# Designing a minibinder against an O-methyltransferase

The starting design was a 67-residue minibinder: STLYFKKKTSMRQALLIAMIYIFDNEVESTTIDVGGERFRVSLDLIDDLLNNDDEDSFYELLKKANQ

Its target was an O-methyltransferase, possibly a single domain of it: MLKTEQLSLARQMDLVFKELQEELSGLSSGTVFVQIRNNVIGKFGIRHNPLSGRSGTFTDKGEGLTAGQLSSFRLMALESLKFKRRWTHGEISYEFAVRQDIVMVDAVMESNYNMANLMIRYPRNTQAETDHYCG

This is the structural model for those sequences.
Amino acid sequence: MLKTEQLSLARQMDLVFKELQEELSGLSSGTVFVQIRNNVIGKFGIRHNPLSGRSGTFTDKGEGLTAGQLSSFRLMALESLKFKRRWTHGEISYEFAVRQDIVMVDAVMESNYNMANLMIRYPRNTQAETDHYCG
Amino acid sequence: STLYFKKKTSMRQALLIAMIYIFDNEVESTTIDVGGERFRVSLDLIDDLLNNDDEDSFYELLKKANQ
Repeated sequence: MLKTEQLSLARQMDLVFKELQEELSGLSSGTVFVQIRNNVIGKFGIRHNPLSGRSGTFTDKGEGLTAGQLSSFRLMALESLKFKRRWTHGEISYEFAVRQDIVMVDAVMESNYNMANLMIRYPRNTQAETDHYCG
Repeated sequence: STLYFKKKTSMRQALLIAMIYIFDNEVESTTIDVGGERFRVSLDLIDDLLNNDDEDSFYELLKKANQ
């Protein structure tokens, strides 16, 4: 097994949740996202759910995640990484909401690819030059 | 302090829970007991294992690291 200097994605994700835990304790729903490039989390944060206004007021927020709910969310996020272990570029979004004292989490994975890299493999003009050398 | 897991618990899950424990308690390592077999793990060892895409090898690698 070749040792690397890079923290595992799981450890990086755990650091994300540790950083966000105080803010999450004030939210009962929303989305935690991480943007990944070459198995390194760069940008991360919370996409807050829309505030709903009606008749001149906005709805008050409910209670935030309990410590137990946060622990459950944290573990679910770590477990989700088994479904895609190697990332060149992409984002994972964890849509969460509390229902009946249980935090429910939907993990949404977006993998991004670059058409420019594809065009390098299928060049129109460069392919004509390579035909000069046969055998 | 030893973290106890049932035989059905995957090694990956046991390692993730151990990582959380080590991090939260600011210790250098912990012992996991999976179905009666014990392994000492650290954050560095867990990182090395999780960076390896071959979960089927985790048991043998843990045994090797604990020799």

All structures and outcomes here were predicted computationally, and none was tested by experiment.

Binder helix 1 laid Leu16, Met19 and Ile20 around target Leu78, with Phe23 against target Leu15 and Lys18. Salt bridges flanked this patch, from binder Arg12 to target Glu79 and from binder Asp24 to target Arg74. On helix 2, Asp47 and Asn51 hydrogen-bonded to the target's N-terminal segment, while binder Asp53 and Glu55 reached target Arg85.

## The helical contact surface

Trial 1 put glutamate in place of both Leu43, which touched target Arg11, and Asp48, which touched target Met1 and Lys3. The variant was inferior to the start by the score. Glu43 formed a salt bridge with Arg11, but Glu48 found no lasting partner and the binder shifted. Packing lost by binder Met19 and Phe23 may have outweighed the new bridge.

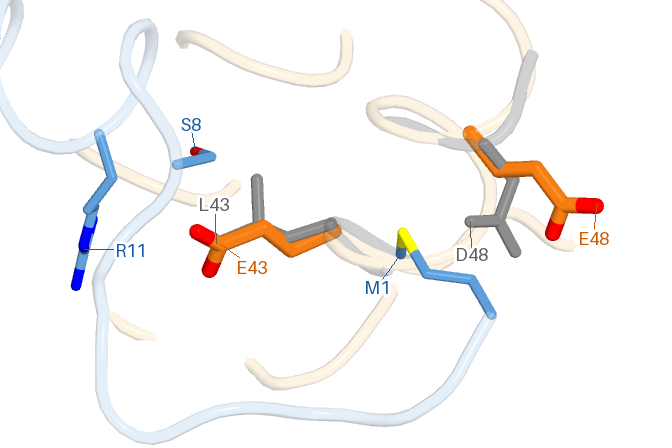
Glutamate in place of Leu43 and Asp48 near target Met1, Ser8 and Arg11, with the old binder overlaid on the new pose, old side chains gray, new ones orange and target residues blue. The close-ups each come from a single predicted structure, whose polar contacts are dashed; some don't hold up in repeat predictions, and the text doesn't count them.

Trial 2 combined phenylalanine in place of Leu16, which rested on target Leu78 and Glu79, with asparagine in place of Glu55, a salt-bridge partner of target Arg85. The pair was expected to hurt greatly, and the binder could not be placed reliably. Crowding by the ring or loss of the charge could have been responsible.

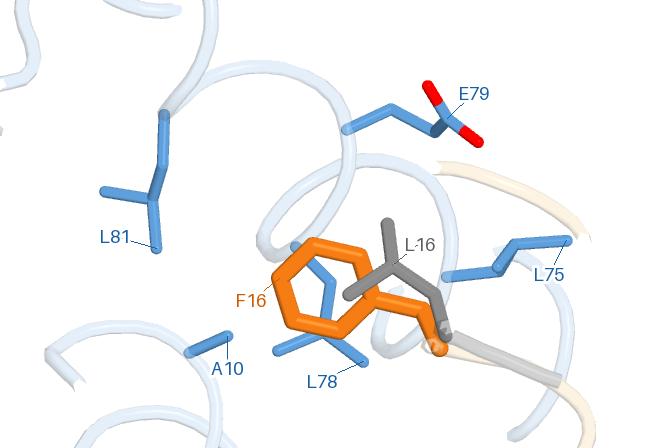
Phenylalanine in place of Leu16, overlaid on the earlier pose near target Leu75, Leu78 and Glu79.

Trial 3 used methionine in place of Ile20, which contacted target Arg74 and Leu78, and aspartate in place of Glu26, a loop residue with no stable contact. This design was superior by the score and became the current lead. Met20 kept both contacts and added target Leu75 and a backbone hydrogen bond to Arg74, while Asp26 stayed uninvolved. The longer, flexible methionine probably fitted the patch better, although it was not tested alone.

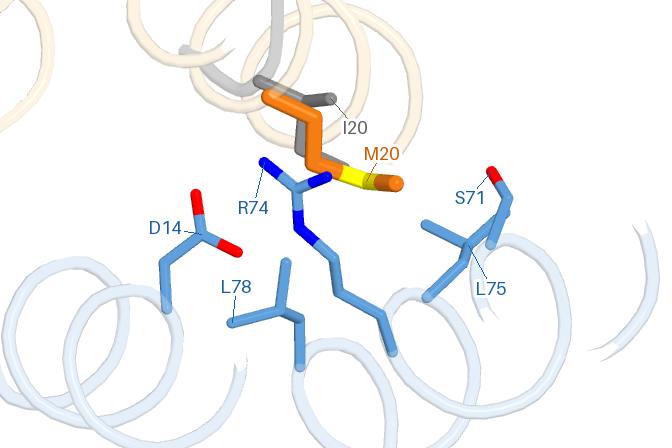
Methionine in place of Ile20, with target Arg74, Leu75 and Leu78.

In trial 4, leucine stood in place of both Ile17, which touched target Leu75, and Met20, which spanned target Arg74, Leu75 and Leu78. By the score, the result was far inferior to the current lead. Leu17 only grazed Leu75, and Leu20 met target Asp14 and Leu78 but left Arg74 and Leu75. Poorer coverage of that target helix was a likely cause.

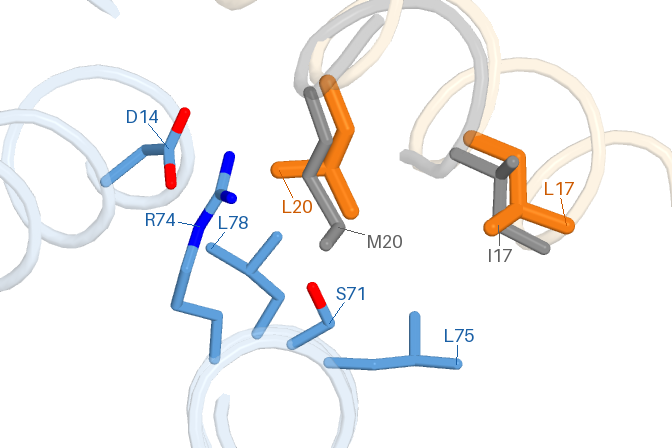
Leucine in place of Ile17 and Met20, with target Asp14, Arg74, Leu75 and Leu78.

Trial 5 introduced isoleucine in place of Met19, which sat among target Ala10, Arg11, Asp14 and Leu78, and valine in place of Leu61, by then without a steady contact. These changes were expected to hurt badly and gave no dependable pose. A branched side chain may have fitted poorly between the target helices, or valine may have disturbed binder helix 3.

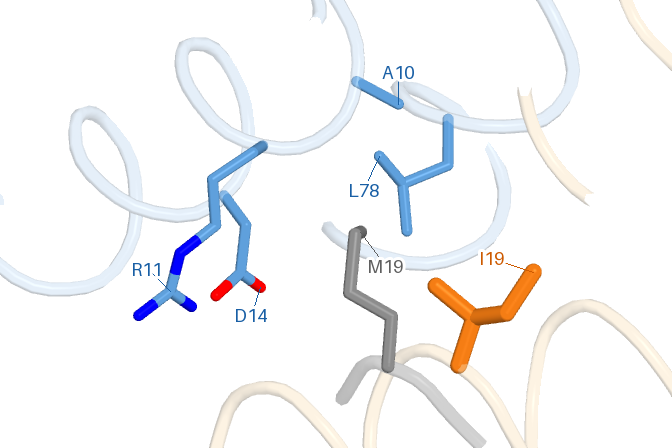
Isoleucine in place of Met19, with target Ala10, Arg11, Asp14 and Leu78.

Trial 6 put leucine in place of Phe23, then against target Asp14, Leu15 and Lys18, and aspartate in place of Asn51, which hydrogen-bonded to target Thr4 and the Gln6 backbone. The variant was far inferior by the score, and its placement was uncertain. Leucine has less reach, and aspartate lacks asparagine's hydrogen-bond donor, so either could have contributed.

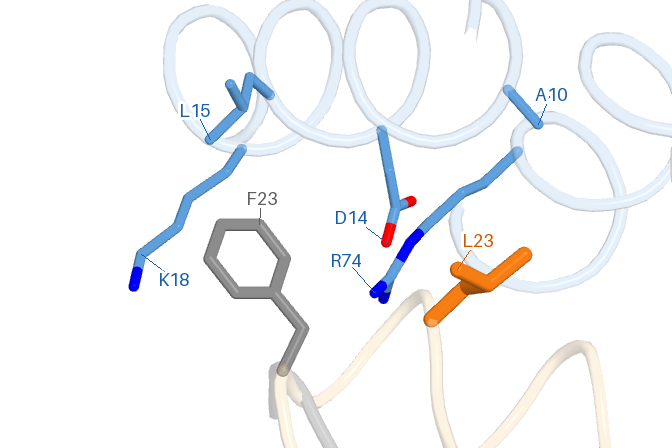
Leucine in place of Phe23, overlaid on the earlier pose near target Asp14, Leu15 and Lys18.

## The Arg85 loop and the Leu78 patch

Trial 7 tested only glutamate in place of Asp54, which brushed target Arg85. It was expected to hurt severely. No reliable pose emerged, and the contacts did not explain so large an effect.

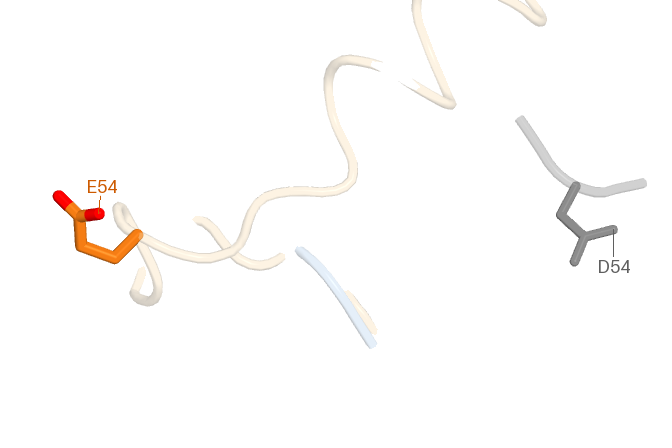
Glutamate in place of Asp54, overlaid on the earlier pose with no target residue close enough to draw.

Trial 8 placed tyrosine in place of Asp53, which formed salt bridges with target Arg85 and Arg86. The score was about level, so the current lead stayed. Tyr53 hardly reached Arg85 and binder Glu55 lost its bridge there, while binder Arg12 gained a hydrogen bond to the target Leu78 backbone. Gains and losses may have cancelled.

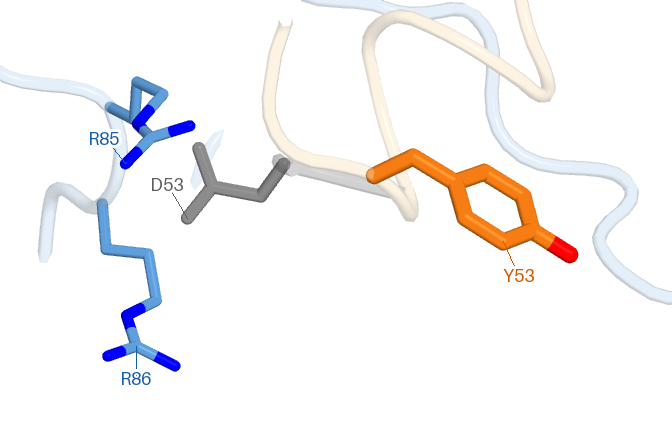
Tyrosine in place of Asp53, with target Arg85 and Arg86.

Trial 9 tried arginine in place of Met20, which lay across target Arg74, Leu75 and Leu78. This single change left the design far inferior by the score, with no trustworthy pose. A positive charge probably suited neither the two leucines nor the neighbouring arginine.

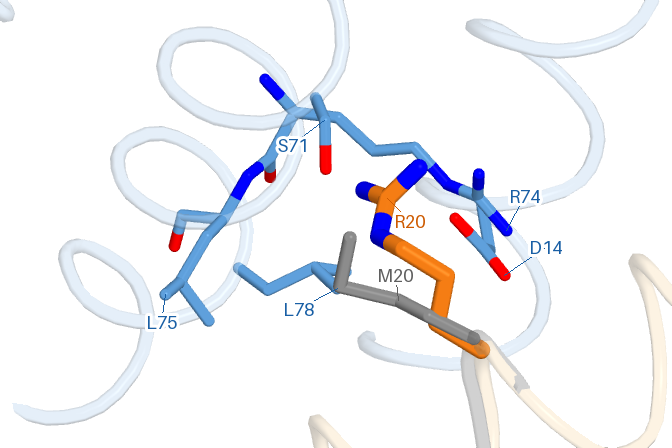
Arginine in place of Met20, overlaid on the earlier pose near target Arg74, Leu75 and Leu78.

Trial 10 paired isoleucine in place of Leu16, on target Leu78 and Glu79, with alanine in place of Asp24, the partner of target Arg74. Together they were expected to hurt greatly, and the pose became uncertain. Alanine could not keep the salt bridge, and isoleucine's branching may also have spoiled the packing.

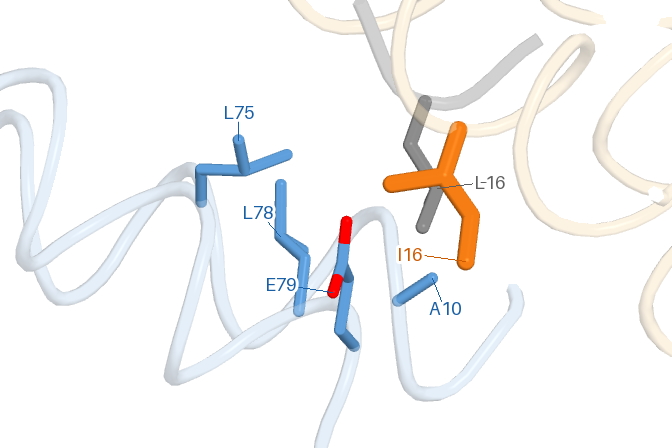
Isoleucine in place of Leu16, with target Ala10, Leu75, Leu78 and Glu79.

Trial 11 had arginine in place of Leu49, which no longer held a target contact, and aspartate in place of Glu55, which bridged to target Arg85. The score rated it far inferior, and no clear placement was found. The shorter acid may have fallen short of Arg85, or the arginine may have unsettled the binder's fold.

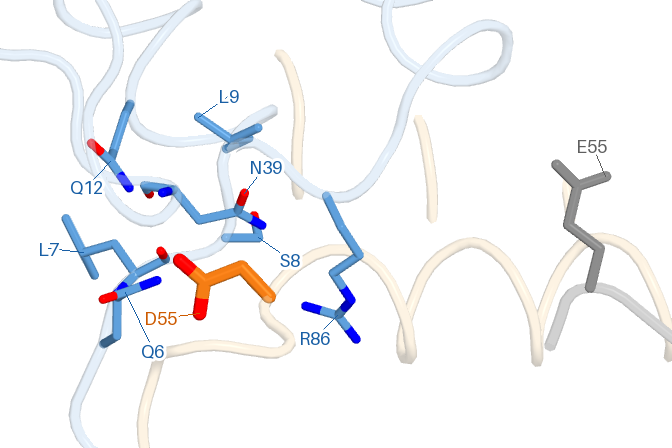
Aspartate in place of Glu55, overlaid on the earlier pose with target Gln6, Leu7, Ser8 and Arg86.

## The ends of helix 1

Trial 12 brought isoleucine in place of Gln13, which hydrogen-bonded to target Glu79, and methionine in place of Phe23, which touched target Asp14, Leu15 and Lys18. The pair was expected to help, and both changes entered the current lead. Ile13 lay against Glu79 without the hydrogen bond, while Met23 kept Asp14 and Leu15 and bonded through its backbone to Lys18. Methionine's flexibility may have allowed that bond, but the credit could not be divided.

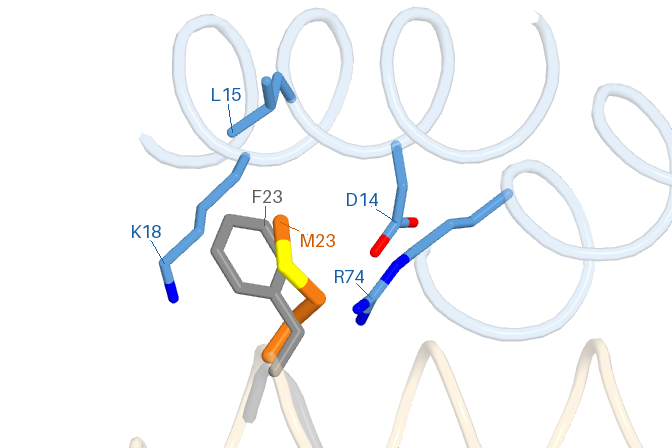
Methionine in place of Phe23, with target Asp14, Leu15 and Lys18.

Trial 13 used phenylalanine in place of Ile13, beside target Glu79, and glutamate in place of Asp24, bridged to target Arg74. This was expected to make little difference and was not kept. Phe13 added target Leu75 and Glu24 preserved the bridge, but binder Met23 lost its backbone hydrogen bond. Both positions seemed to tolerate a larger side chain.

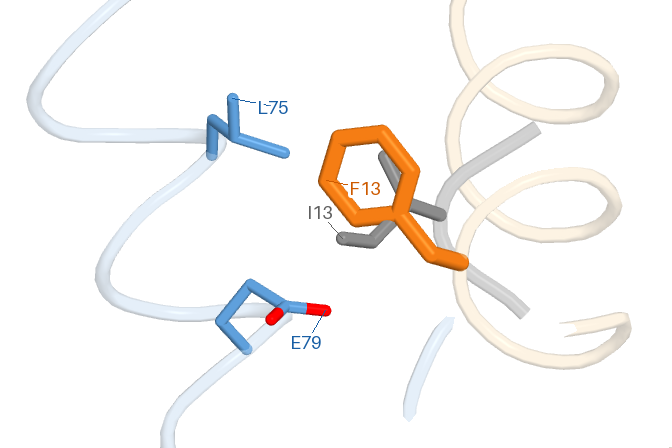
Phenylalanine in place of Ile13, with target Leu75 and Glu79.

Trial 14 put aspartate in place of both Met23, against target Asp14, Leu15 and Lys18, and Asn51, against target Thr4, Gln6 and Ser8. The design was inferior by the score. Asp23 sat near the like charge of Asp14, Asp51 merely skimmed Ser8, and binder Asp47 lost its bridge to target Arg11. Repulsion and the missing asparagine hydrogen bonds were both plausible causes.

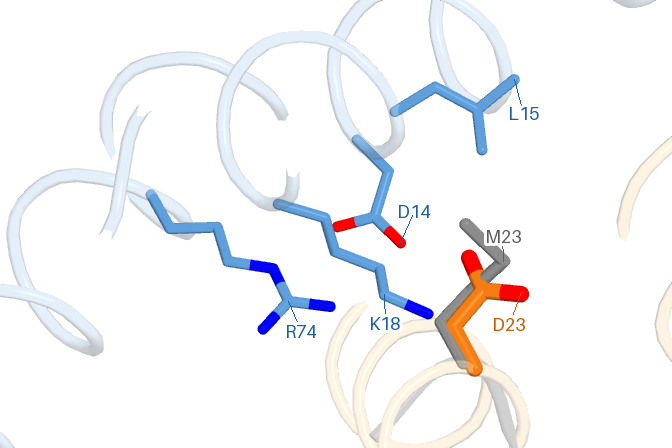
Aspartate in place of Met23, with target Asp14, Leu15 and Lys18.

## Around target Arg85, Ser8 and Leu78

Trial 15 returned to tyrosine in place of Asp53, which now bridged only to target Arg85. Superior by the score, this variant became the current lead. Tyr53 made a backbone hydrogen bond to Arg85, binder Asp54 took over the salt bridge, and binder Met23 gained target Arg11. The contrast with trial 8 suggested that context mattered: here there was no Arg86 bridge to lose, and a neighbour replaced the Arg85 one.

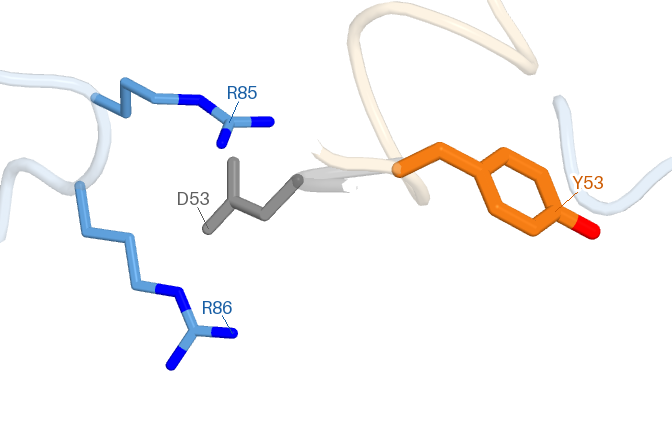
Tyrosine in place of Asp53, beside target Arg85 and Arg86.

Trial 16 combined isoleucine in place of Leu50, which touched target Ser8 and bonded through its backbone to target Arg85, with methionine in place of Asn51, which held the target Gln6 backbone. They were expected to hurt substantially. Ile50 made only glancing contacts, Met51 lay against Arg85, and binder Met19 lost target Arg11 and Asp14. Releasing the target's N-terminal segment probably loosened the wider interface.

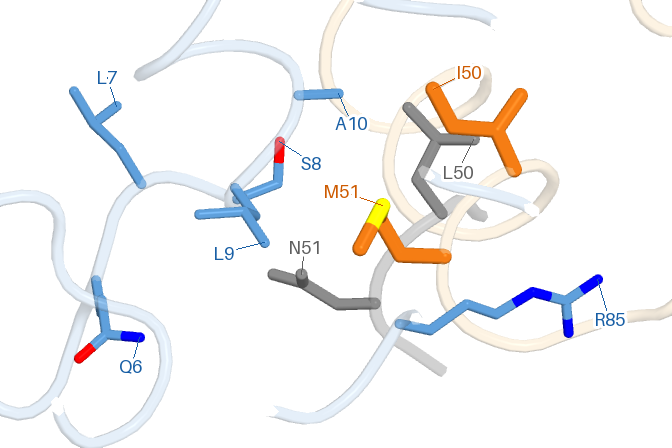
Isoleucine in place of Leu50 and methionine in place of Asn51, with target Gln6, Ser8, Ala10 and Arg85.

Trial 17 put isoleucine in place of Met20, still on target Arg74, Leu75 and Leu78, and glutamate in place of Ser57, which had no regular partner. By the score it was inferior to the current lead. Ile20 reached only Leu78, and Glu57 made no lasting contact. As in trial 3, methionine's reach was the likelier explanation.

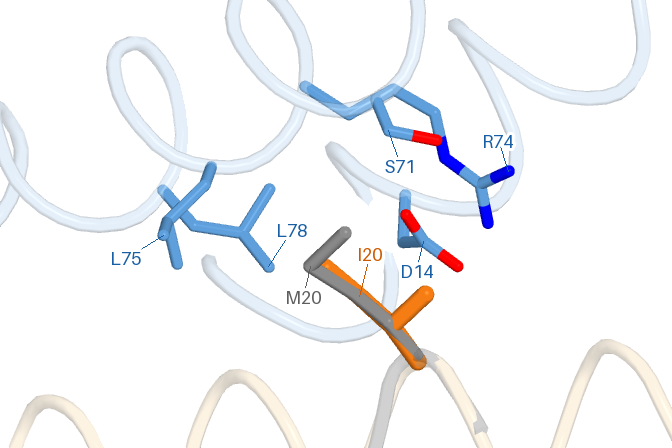
Isoleucine in place of Met20, with target Arg74, Leu75 and Leu78.

## The whole interface

The best design came from trial 15: STLYFKKKTSMRIALLIAMMYIMDNDVESTTIDVGGERFRVSLDLIDDLLNNYDEDSFYELLKKANQ

It carried Ile13, Met20, Met23, Asp26 and Tyr53. It was far superior to the start by the score, and its interface was predicted with confidence.

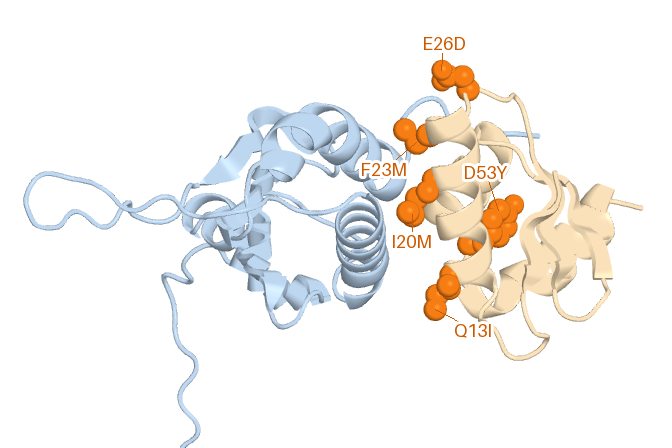
The final complex, with the target pale blue, the binder pale orange and side chains that differ from the start as orange spheres.

The predictions favored a hydrophobic face on binder helix 1, with Leu16 and Ile17 against target Leu78 and Leu75, and flexible methionines at 19, 20 and 23 spanning the two target helices. Complementary charges framed it, binder Arg12 facing target Glu79 and an acid at binder position 24 facing target Arg74. The target's N-terminal segment was best served by polar partners, binder Asp47 and Asn51, with Leu50 alongside. At target Arg85, the favored arrangement was a salt bridge from binder Asp54 and backbone hydrogen bonds from Leu50 and Tyr53.

The clearest changes to avoid, each tested alone, were arginine at binder position 20 and glutamate at 54. On the weaker evidence of paired changes, the predictions also disfavored replacing Leu16 or Asn51, branched side chains at 19 or 20, an acid at 23, and loss of the acid at 24.